# Designing a minibinder for a bacterial DUF6504 domain-containing protein

Target sequence: MTRLWTAGQEIRVQRDAHGKLLKFTWQGRTHPIQKVRQRWQVDADWWSEEGRVFREYFAVTTTDGLLCVLYFDFLDEQWYIAKCYD

Starting binder: SEEEEIRELIKNLLELTEELLYKLREEGMSDEEVKNIFMQELDKLKKEYANSAKAGKLLKNIERIIENAMSSDDDGFELVLEHIRDLLQERLQ

Here is the predicted structure of the unmutated complex.
């Protein structure tokens, strides 16, 4: 089980000029994003011993057939992948 | 103690979340119905735990997750519930 609170893997995400997610690169492979199915935010300070967690999550489908949960961490300004189905 | 009280609240929230996941996946309940039930139960818990600032903060954090998901173009609310379940499970460990 991937720990959603602390240990996502860092990824690179490319966006267009309007902020639309275009693709992400994970472990040397690039996955074009087909659709953002769901997005939600976590702004909490009791989920981690490190203090505040402030993240925006995106459940995306990719053109190569994956469903992944990505998030942007507002505190370190980095993108992560939390989970990949298939 | 307050820590024991918070732990019991988390267990109750986890049971609720897993029940709603089952209703969504297996009983065909709509995303809207599940969201409404979760919000109703959160309101009851807010009243029950009104004297605990930590409980109130936890309940508000869960509520915000649900509300932010409702303000987006919702498809796949089960993924939000899975996330809430995983967060609650992690907190119990």
């Amino acid at each position: 089980m991937t720990r959603l609170w602390t240990a996502g893997q860092e990824i690179r995400v490319q966006r267009d000029a309007h902020g639309k997610l275009l693709k992400f690169t994970w472990q040397g492979r690039t996955h074009p994003i087909q659709k953002v199915r769901q997005r939600w935010q976590v702004d909490a300070d009791w989920w981690s011993e490190e203090g505040r967690v402030f993240r925006e999550y995106f459940a995306v489908t990719t053109t190569d057939g994956l469903l992944c949960v990505l998030y942007f961490d507002f505190l370190d300004e980095q993108w992560y992948i939390a989970k990949c189905y298939d | 103690s307050e820590e024991e009280e918070i732990r019991e609240l988390i267990k109750n929230l986890l049971e609720l979340t897993e029940e709603l996941l089952y209703k969504l996946r297996e009983e065909g309940m709509s995303d809207e119905e599940v969201k409404n039930i979760f919000m109703q139960e959160l309101d009851k818990l807010k009243k029950e735990y009104a004297n605990s600032a930590k409980a109130g903060k936890l309940l508000k954090n869960i509520e915000r997750i649900i509300e932010n998901a409702m303000s987006s173009d919702d498809d796949g609310f089960e993924l939000v519930l899975e996330h809430i379940r995983d967060l609650l499970q992690e907190r119990l460990q």

All structures and binding effects described here are computed, not measured.

## L58S + D74E

What happens if the binder trades a helix 3 leucine for serine and lengthens a loop aspartate?

Prediction: The pair is predicted to be damaging. L58 originally rests against the target's W46 and W47, while D74 only grazes target R37 and Q38. Serine may offer the tryptophans too little surface, but the design cannot be placed reliably and neither substitution is isolated.

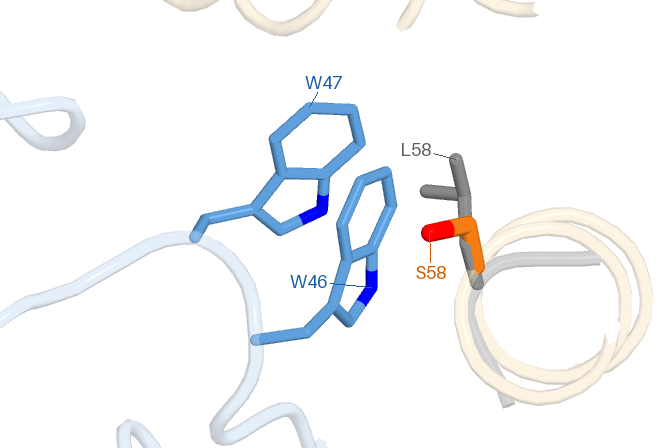
Binder L58S beside target W46 and W47, with the old side chain gray, the new one orange and target residues blue. Dashes in these pictures mark polar contacts in a single prediction; some don't hold up in repeat predictions, and the text doesn't count them.

## L79K

Can lysine replace this leucine in the binder's helix 4?

Prediction: Binding is predicted to diminish sharply. L79 lies against the target's L67 and Y85, and with lysine no dependable binding position emerges. A charge probably suits this hydrophobic patch poorly.

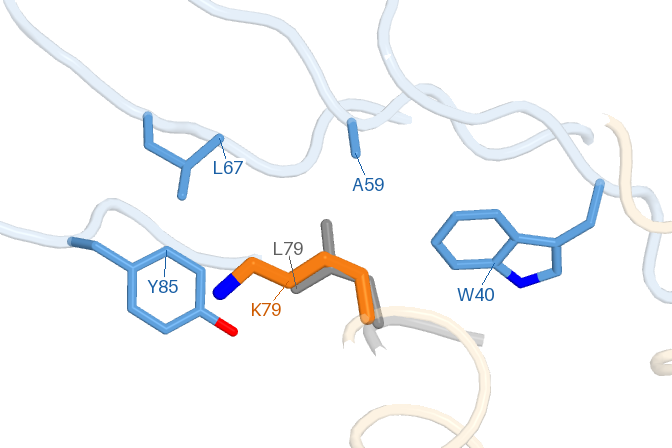
Binder L79K with target W40, A59, L67 and Y85.

## A69L + R91K

How does the binder fare with a bulkier loop residue and a different positive side chain in helix 4?

Prediction: The predicted effect is negative. A69 skirts target Q38, R39 and W40, while R91 contacts target W46 and hydrogen-bonds to its backbone. Leucine might crowd the loop, or lysine might imitate arginine poorly; the new arrangement is too uncertain to say.

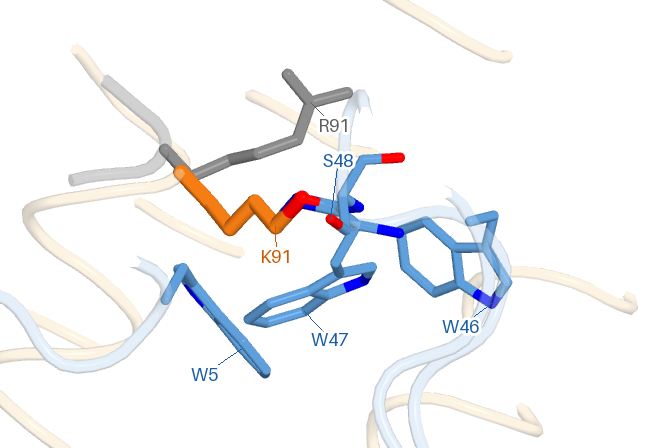
Binder R91K near target W5, W46 and W47.

## D74Y

What does an aromatic ring do in place of this binder loop aspartate?

Prediction: It is predicted to destabilize the complex, leaving no trustworthy arrangement. D74 has only marginal contact with target R37 and Q38, so contacts explain little. Aspartate may help shape the loop.

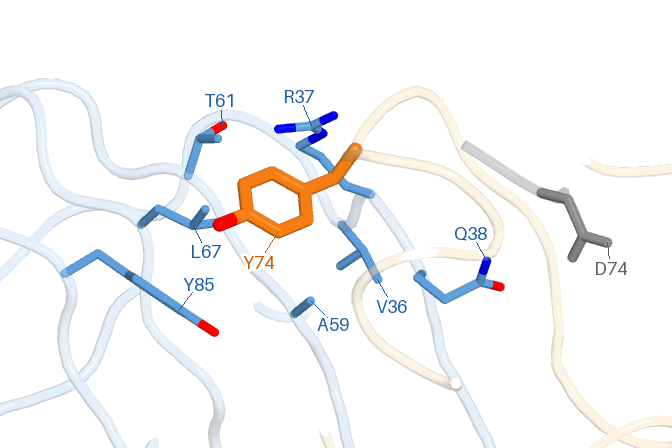
Binder D74Y, laid onto the earlier design's pose, near target R37, Q38 and Y85.

## D75E + H83N

Suppose the binder lengthens a loop acid and swaps a helix 4 histidine for asparagine?

Prediction: Together they are predicted to be advantageous. N83 keeps histidine's packing against target W40 and Y57 and adds hydrogen bonds to both. Binder D86 also gains a salt bridge to target K83, whereas E75 loses aspartate's bridge to target R37. The new hydrogen bonds plausibly help, though the pair shares the credit. This becomes the best design so far, and both substitutions carry forward.

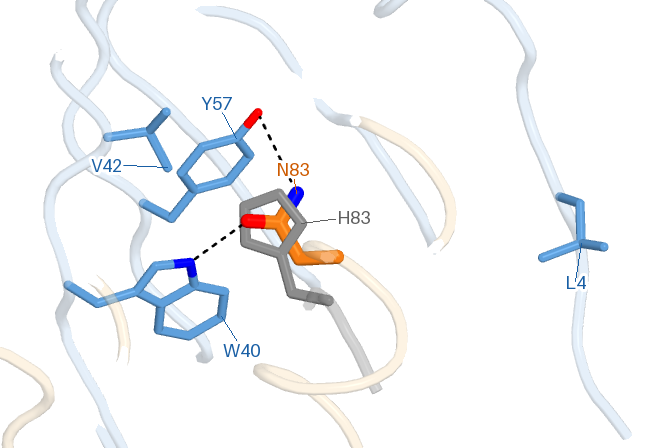
Binder H83N with target W40, V42 and Y57.

## E82D + L87I

Does helix 4 of the binder accept a shorter acid and a differently branched hydrophobic residue?

Prediction: Both are predicted to be tolerated, with no clear gain, and are not kept. D82 gives up packing on target K83 but retains the salt bridge to it and the hydrogen bond to target Y85. I87 meets target V42 just as leucine does.

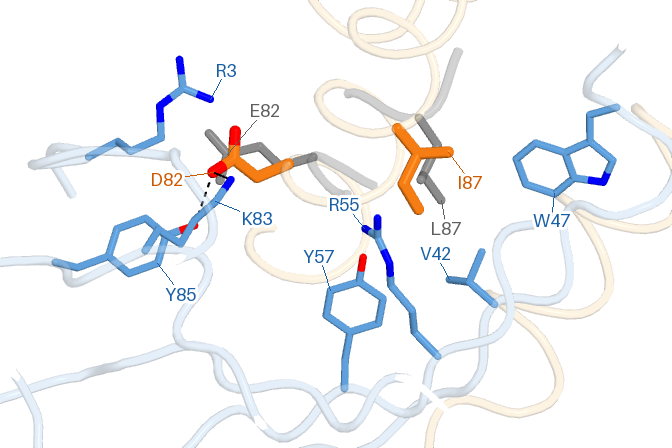
Binder E82D + L87I with target V42, K83 and Y85.

## M70S

What if a methionine in the binder's loop shrinks to serine?

Prediction: The substitution is predicted to diminish binding. The backbone hydrogen bond to target R39 survives, and another forms to target Q38, but methionine's packing against R39 disappears. In this setting, that loss may outweigh the gain.

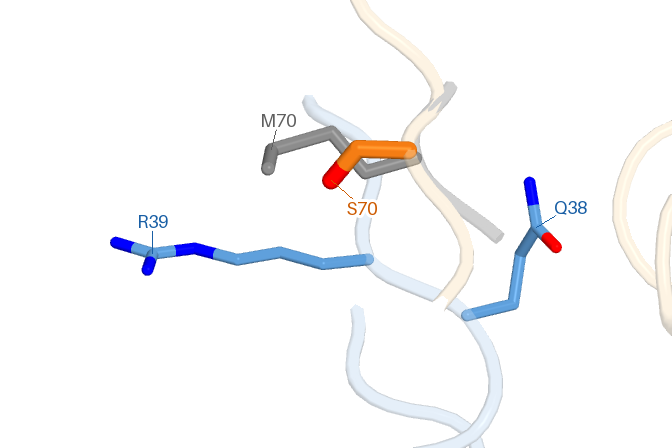
Binder M70S beside target Q38 and R39.

## E90A

How much changes when the binder's helix 4 trades a glutamate for alanine?

Prediction: The predicted effect is neutral. E90 only brushes target T6, whereas A90 settles against target W5. Other contacts come and go, including a lost hydrogen bond from binder G76 to target Q38. The best design so far stands.

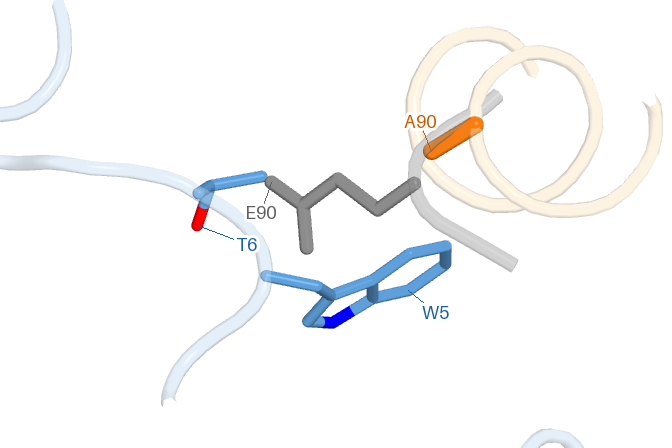
Binder E90A near target W5 and T6.

## N68S

What comes of a smaller polar residue at the end of the binder's helix 3?

Prediction: Serine is predicted to boost binding greatly. N68 hardly reaches target R39 and W40, but S68 nestles against target Q41 and hydrogen-bonds to its backbone. Binder M70 and E75 gain hydrogen bonds to target Q38, and binder S71 to target R37, although a few contacts elsewhere lapse. The small side chain seems to let the loop seat along the target's strand. N68S joins the best design so far.

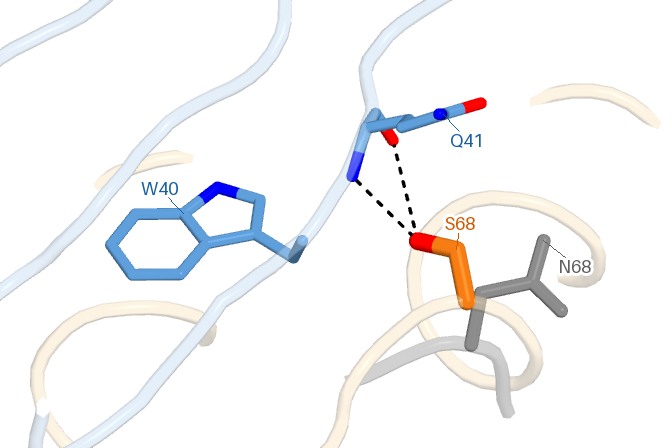
Binder N68S with target W40 and Q41.

## L79T + V80L + R91Y

How does the binder respond when helix 4 takes a threonine, a leucine and a tyrosine?

Prediction: The predicted effect is strongly negative, with no reliable placement. Beforehand, L79 fits among target W40, L67, V69 and Y85, V80 contacts target Q38 and W40, and R91 lies against target W46 and W47. Threonine may underfill the leucine's site, but any of the three could contribute.

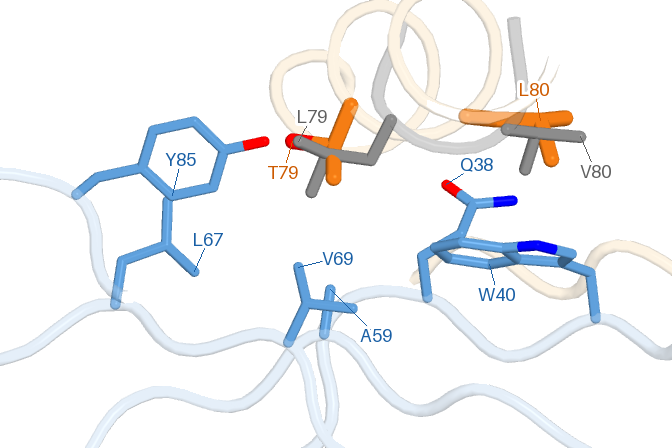
Binder L79T + V80L with target Q38, W40, L67 and Y85.

## I6T + L87P

Can the binder take threonine in helix 1 and proline in helix 4?

Prediction: This design is predicted to be severely damaging. Position 6 loses its contact with target W47, position 87 loses target V42, and binder E82 no longer bridges to target K83. Proline lacks the backbone NH that a helix uses, so it may distort helix 4, though T6 could also be responsible.

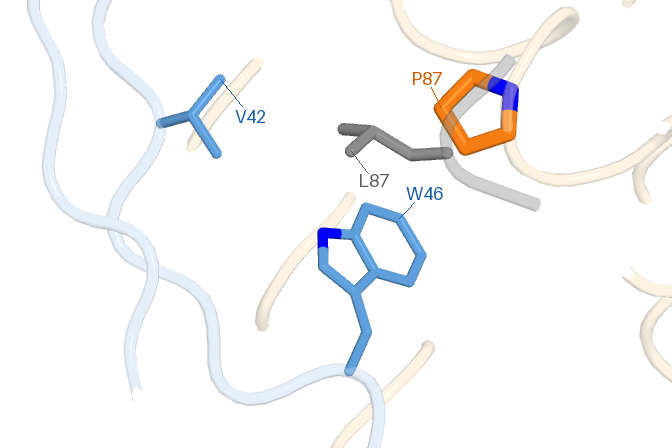
Binder L87P near target V42 and W46.

## M70S + L87I + E90A

What happens when these three substitutions meet in a binder that now carries S68?

Prediction: The combination is predicted to stabilize the complex. I87 reaches target W46 as well as V42, A90 contacts target W5, and binder E78 gains a salt bridge to target R37. S70 keeps the backbone hydrogen bonds to target Q38 and R39. Methionine no longer packs on R39 in this background, which may make it cheaper to replace. No single substitution can claim the gain, and all three enter the best design so far.

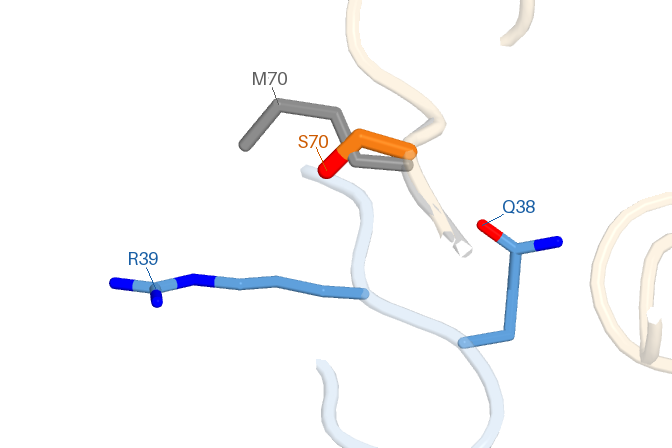
Binder M70S alongside target Q38 and R39.

## L9A + A50R

What follows from trimming a leucine in the binder's helix 1 and adding arginine to a loop?

Prediction: The pair is predicted to be tolerated, without benefit, and is set aside. Neither position makes lasting contact with the target before or after, which probably explains the indifference.

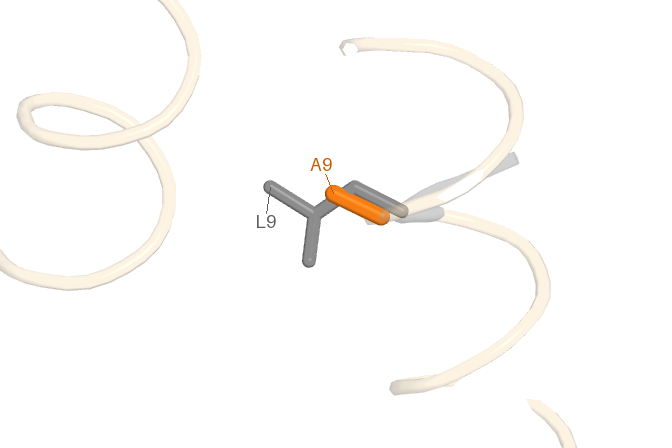
Binder L9A, with no target residue close enough to be drawn.

## L45K + K54M

What if the binder gains a lysine in helix 2 and gives one up in helix 3?

Prediction: A large drop in binding is predicted. K54 leans on target W47, a contact M54 fails to keep, and binder E75 loses its salt bridge to target K35. Position 45 stays out of the interface, so any harm from it is presumably indirect, perhaps through the binder's fold.

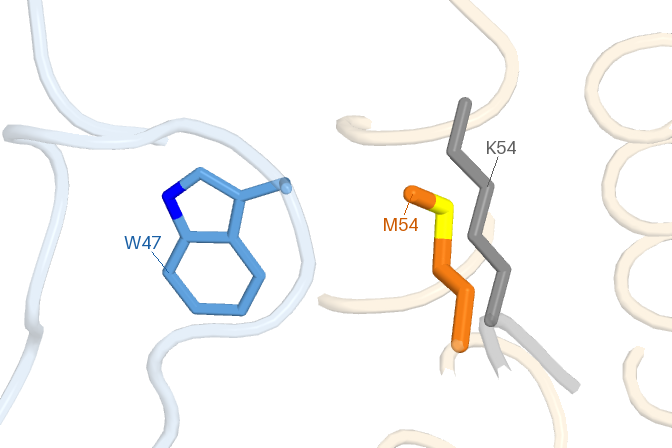
Binder K54M beside target W47.

## K11R + D73E

Do charge-preserving swaps in the binder's helix 1 and loop matter?

Prediction: Binding is predicted to stay about level, and neither is adopted. Position 11 has no stable target partner. E73 preserves aspartate's salt bridge to target K35 and adds packing, suggesting that either acid can serve.

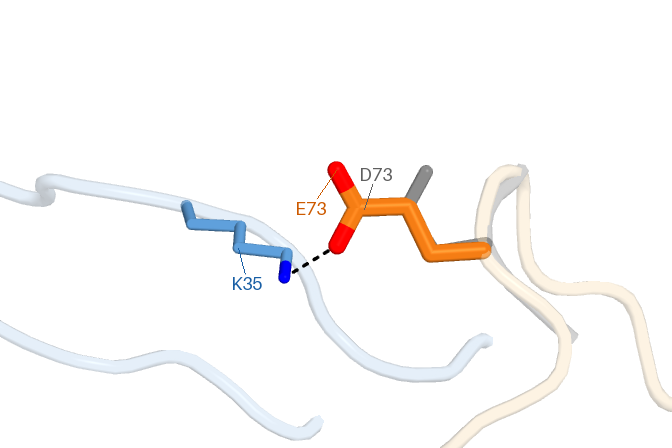
Binder D73E with target K35.

## I65T + D86E

How does the binder do with a more polar residue in helix 3 and a longer acid in helix 4?

Prediction: These substitutions are predicted to destabilize the complex. T65 exchanges isoleucine's packing on target V42 for a hydrogen bond to the backbone of target Q41. Since E86 keeps the salt bridge to target K83, the lost hydrophobic contact is the likelier cause, though unproven.

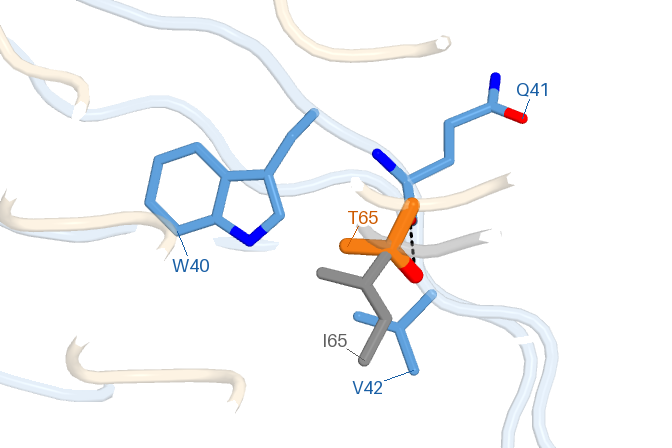
Binder I65T near target W40, Q41 and V42.

## L58E + D73E + L79M

What results when two binder leucines become glutamate and methionine, alongside the longer loop acid?

Prediction: The outcome is predicted to be heavily damaging, and the binder's position becomes uncertain. D73E is tolerated in the design with K11R, so suspicion falls on the leucines. E58 brings negative charge where leucine meets target W47, close to acidic target D45. Flexible M79 may fit target W40, L67 and Y85 less snugly.

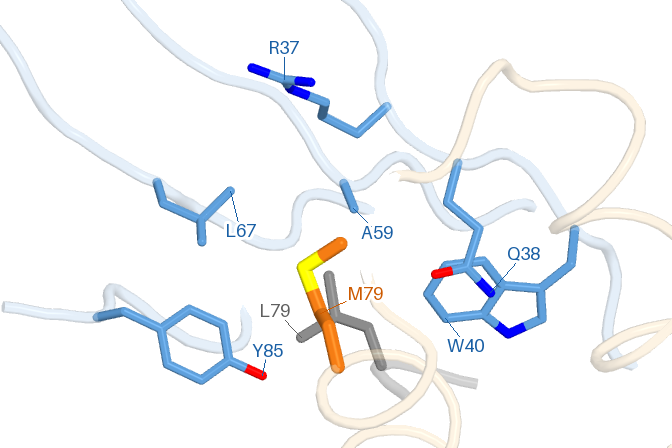
Binder L79M with target W40, A59, L67 and Y85.

## A69T + D73N + E75K

What if the binder's loop gains a threonine, has one acid neutralized and has another reversed in charge?

Prediction: Binding is predicted to diminish steeply, with no credible arrangement left. D73 forms a salt bridge with target K35, and E75 with target K35 and R37. Removing both acids and facing these residues with lysine probably turns attraction into repulsion. T69, at the fringe of target Q38 to W40, may contribute too.

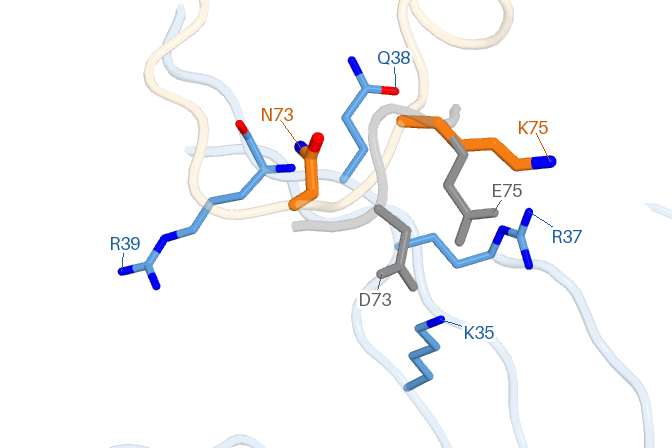
Binder D73N + E75K with target K35, R37, Q38 and R39.

## K57R + L58R

Can the binder's helix 3 carry adjacent arginines?

Prediction: They are predicted to be tolerated, leaving the best design so far unchanged. R57 maintains lysine's salt bridge to target D45, and position 58 shifts from target W47 to W46. Arginine's long chain and flat, positive tip can lie against an aromatic ring, which may let it substitute for leucine.

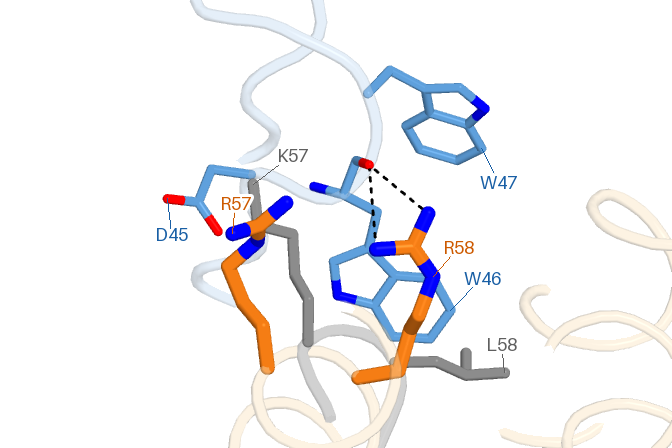
Binder K57R + L58R with target D45, W46 and W47.

## What this target wants from a binder

The best design overall carries N68S + M70S + D75E + H83N + L87I + E90A. Its modelled interface is confident, and it is predicted to bind far better than the starting binder.

Final binder: SEEEEIRELIKNLLELTEELLYKLREEGMSDEEVKNIFMQELDKLKKEYANSAKAGKLLKNIERIIESASSSDDEGFELVLENIRDILQARLQ

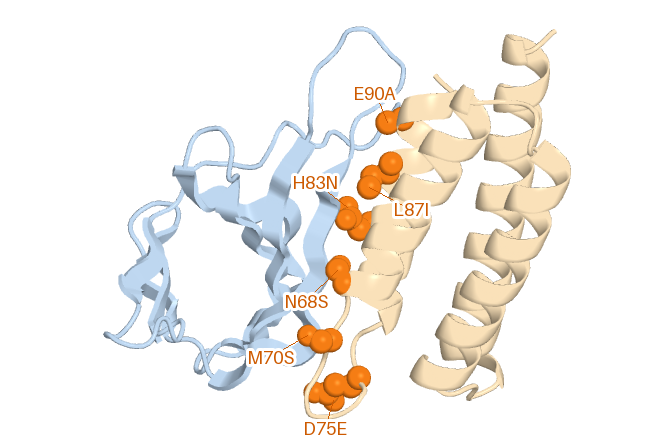
The whole final complex, with the target pale blue, the binder pale orange and side chains that differ from the start as orange spheres.

The predictions favor hydrophobic side chains on the target's strands: leucine at binder 79 against target W40, L67 and Y85, and isoleucine at binder 65 and isoleucine or leucine at 87 against target V42. Around target W46 and W47, they favor keeping binder I6, K54 and R91, with leucine or arginine at 58, although these positions are only tested in combinations.

Small polar residues suit the rest of the strand surface. Binder S68, bonded to the backbone of target Q41, gives the clearest predicted gain from a single substitution. It works alongside a loop that hydrogen-bonds to target R37, Q38 and R39, and binder N83, which bonds to target W40.

Charges should complement the target, with acids at binder 73, 75 and 78 facing target K35 and R37, acids at 82 and 86 facing target K83, and a positive residue at 57 facing target D45.

The predictions argue against lysine at binder 79 and tyrosine at 74. With less certainty, they discourage other replacements of L79, threonine at 65, proline in helix 4 and removal of the loop's negative charge. Serine at binder 70 depends on context, being favored only in the company of S68, I87 and A90.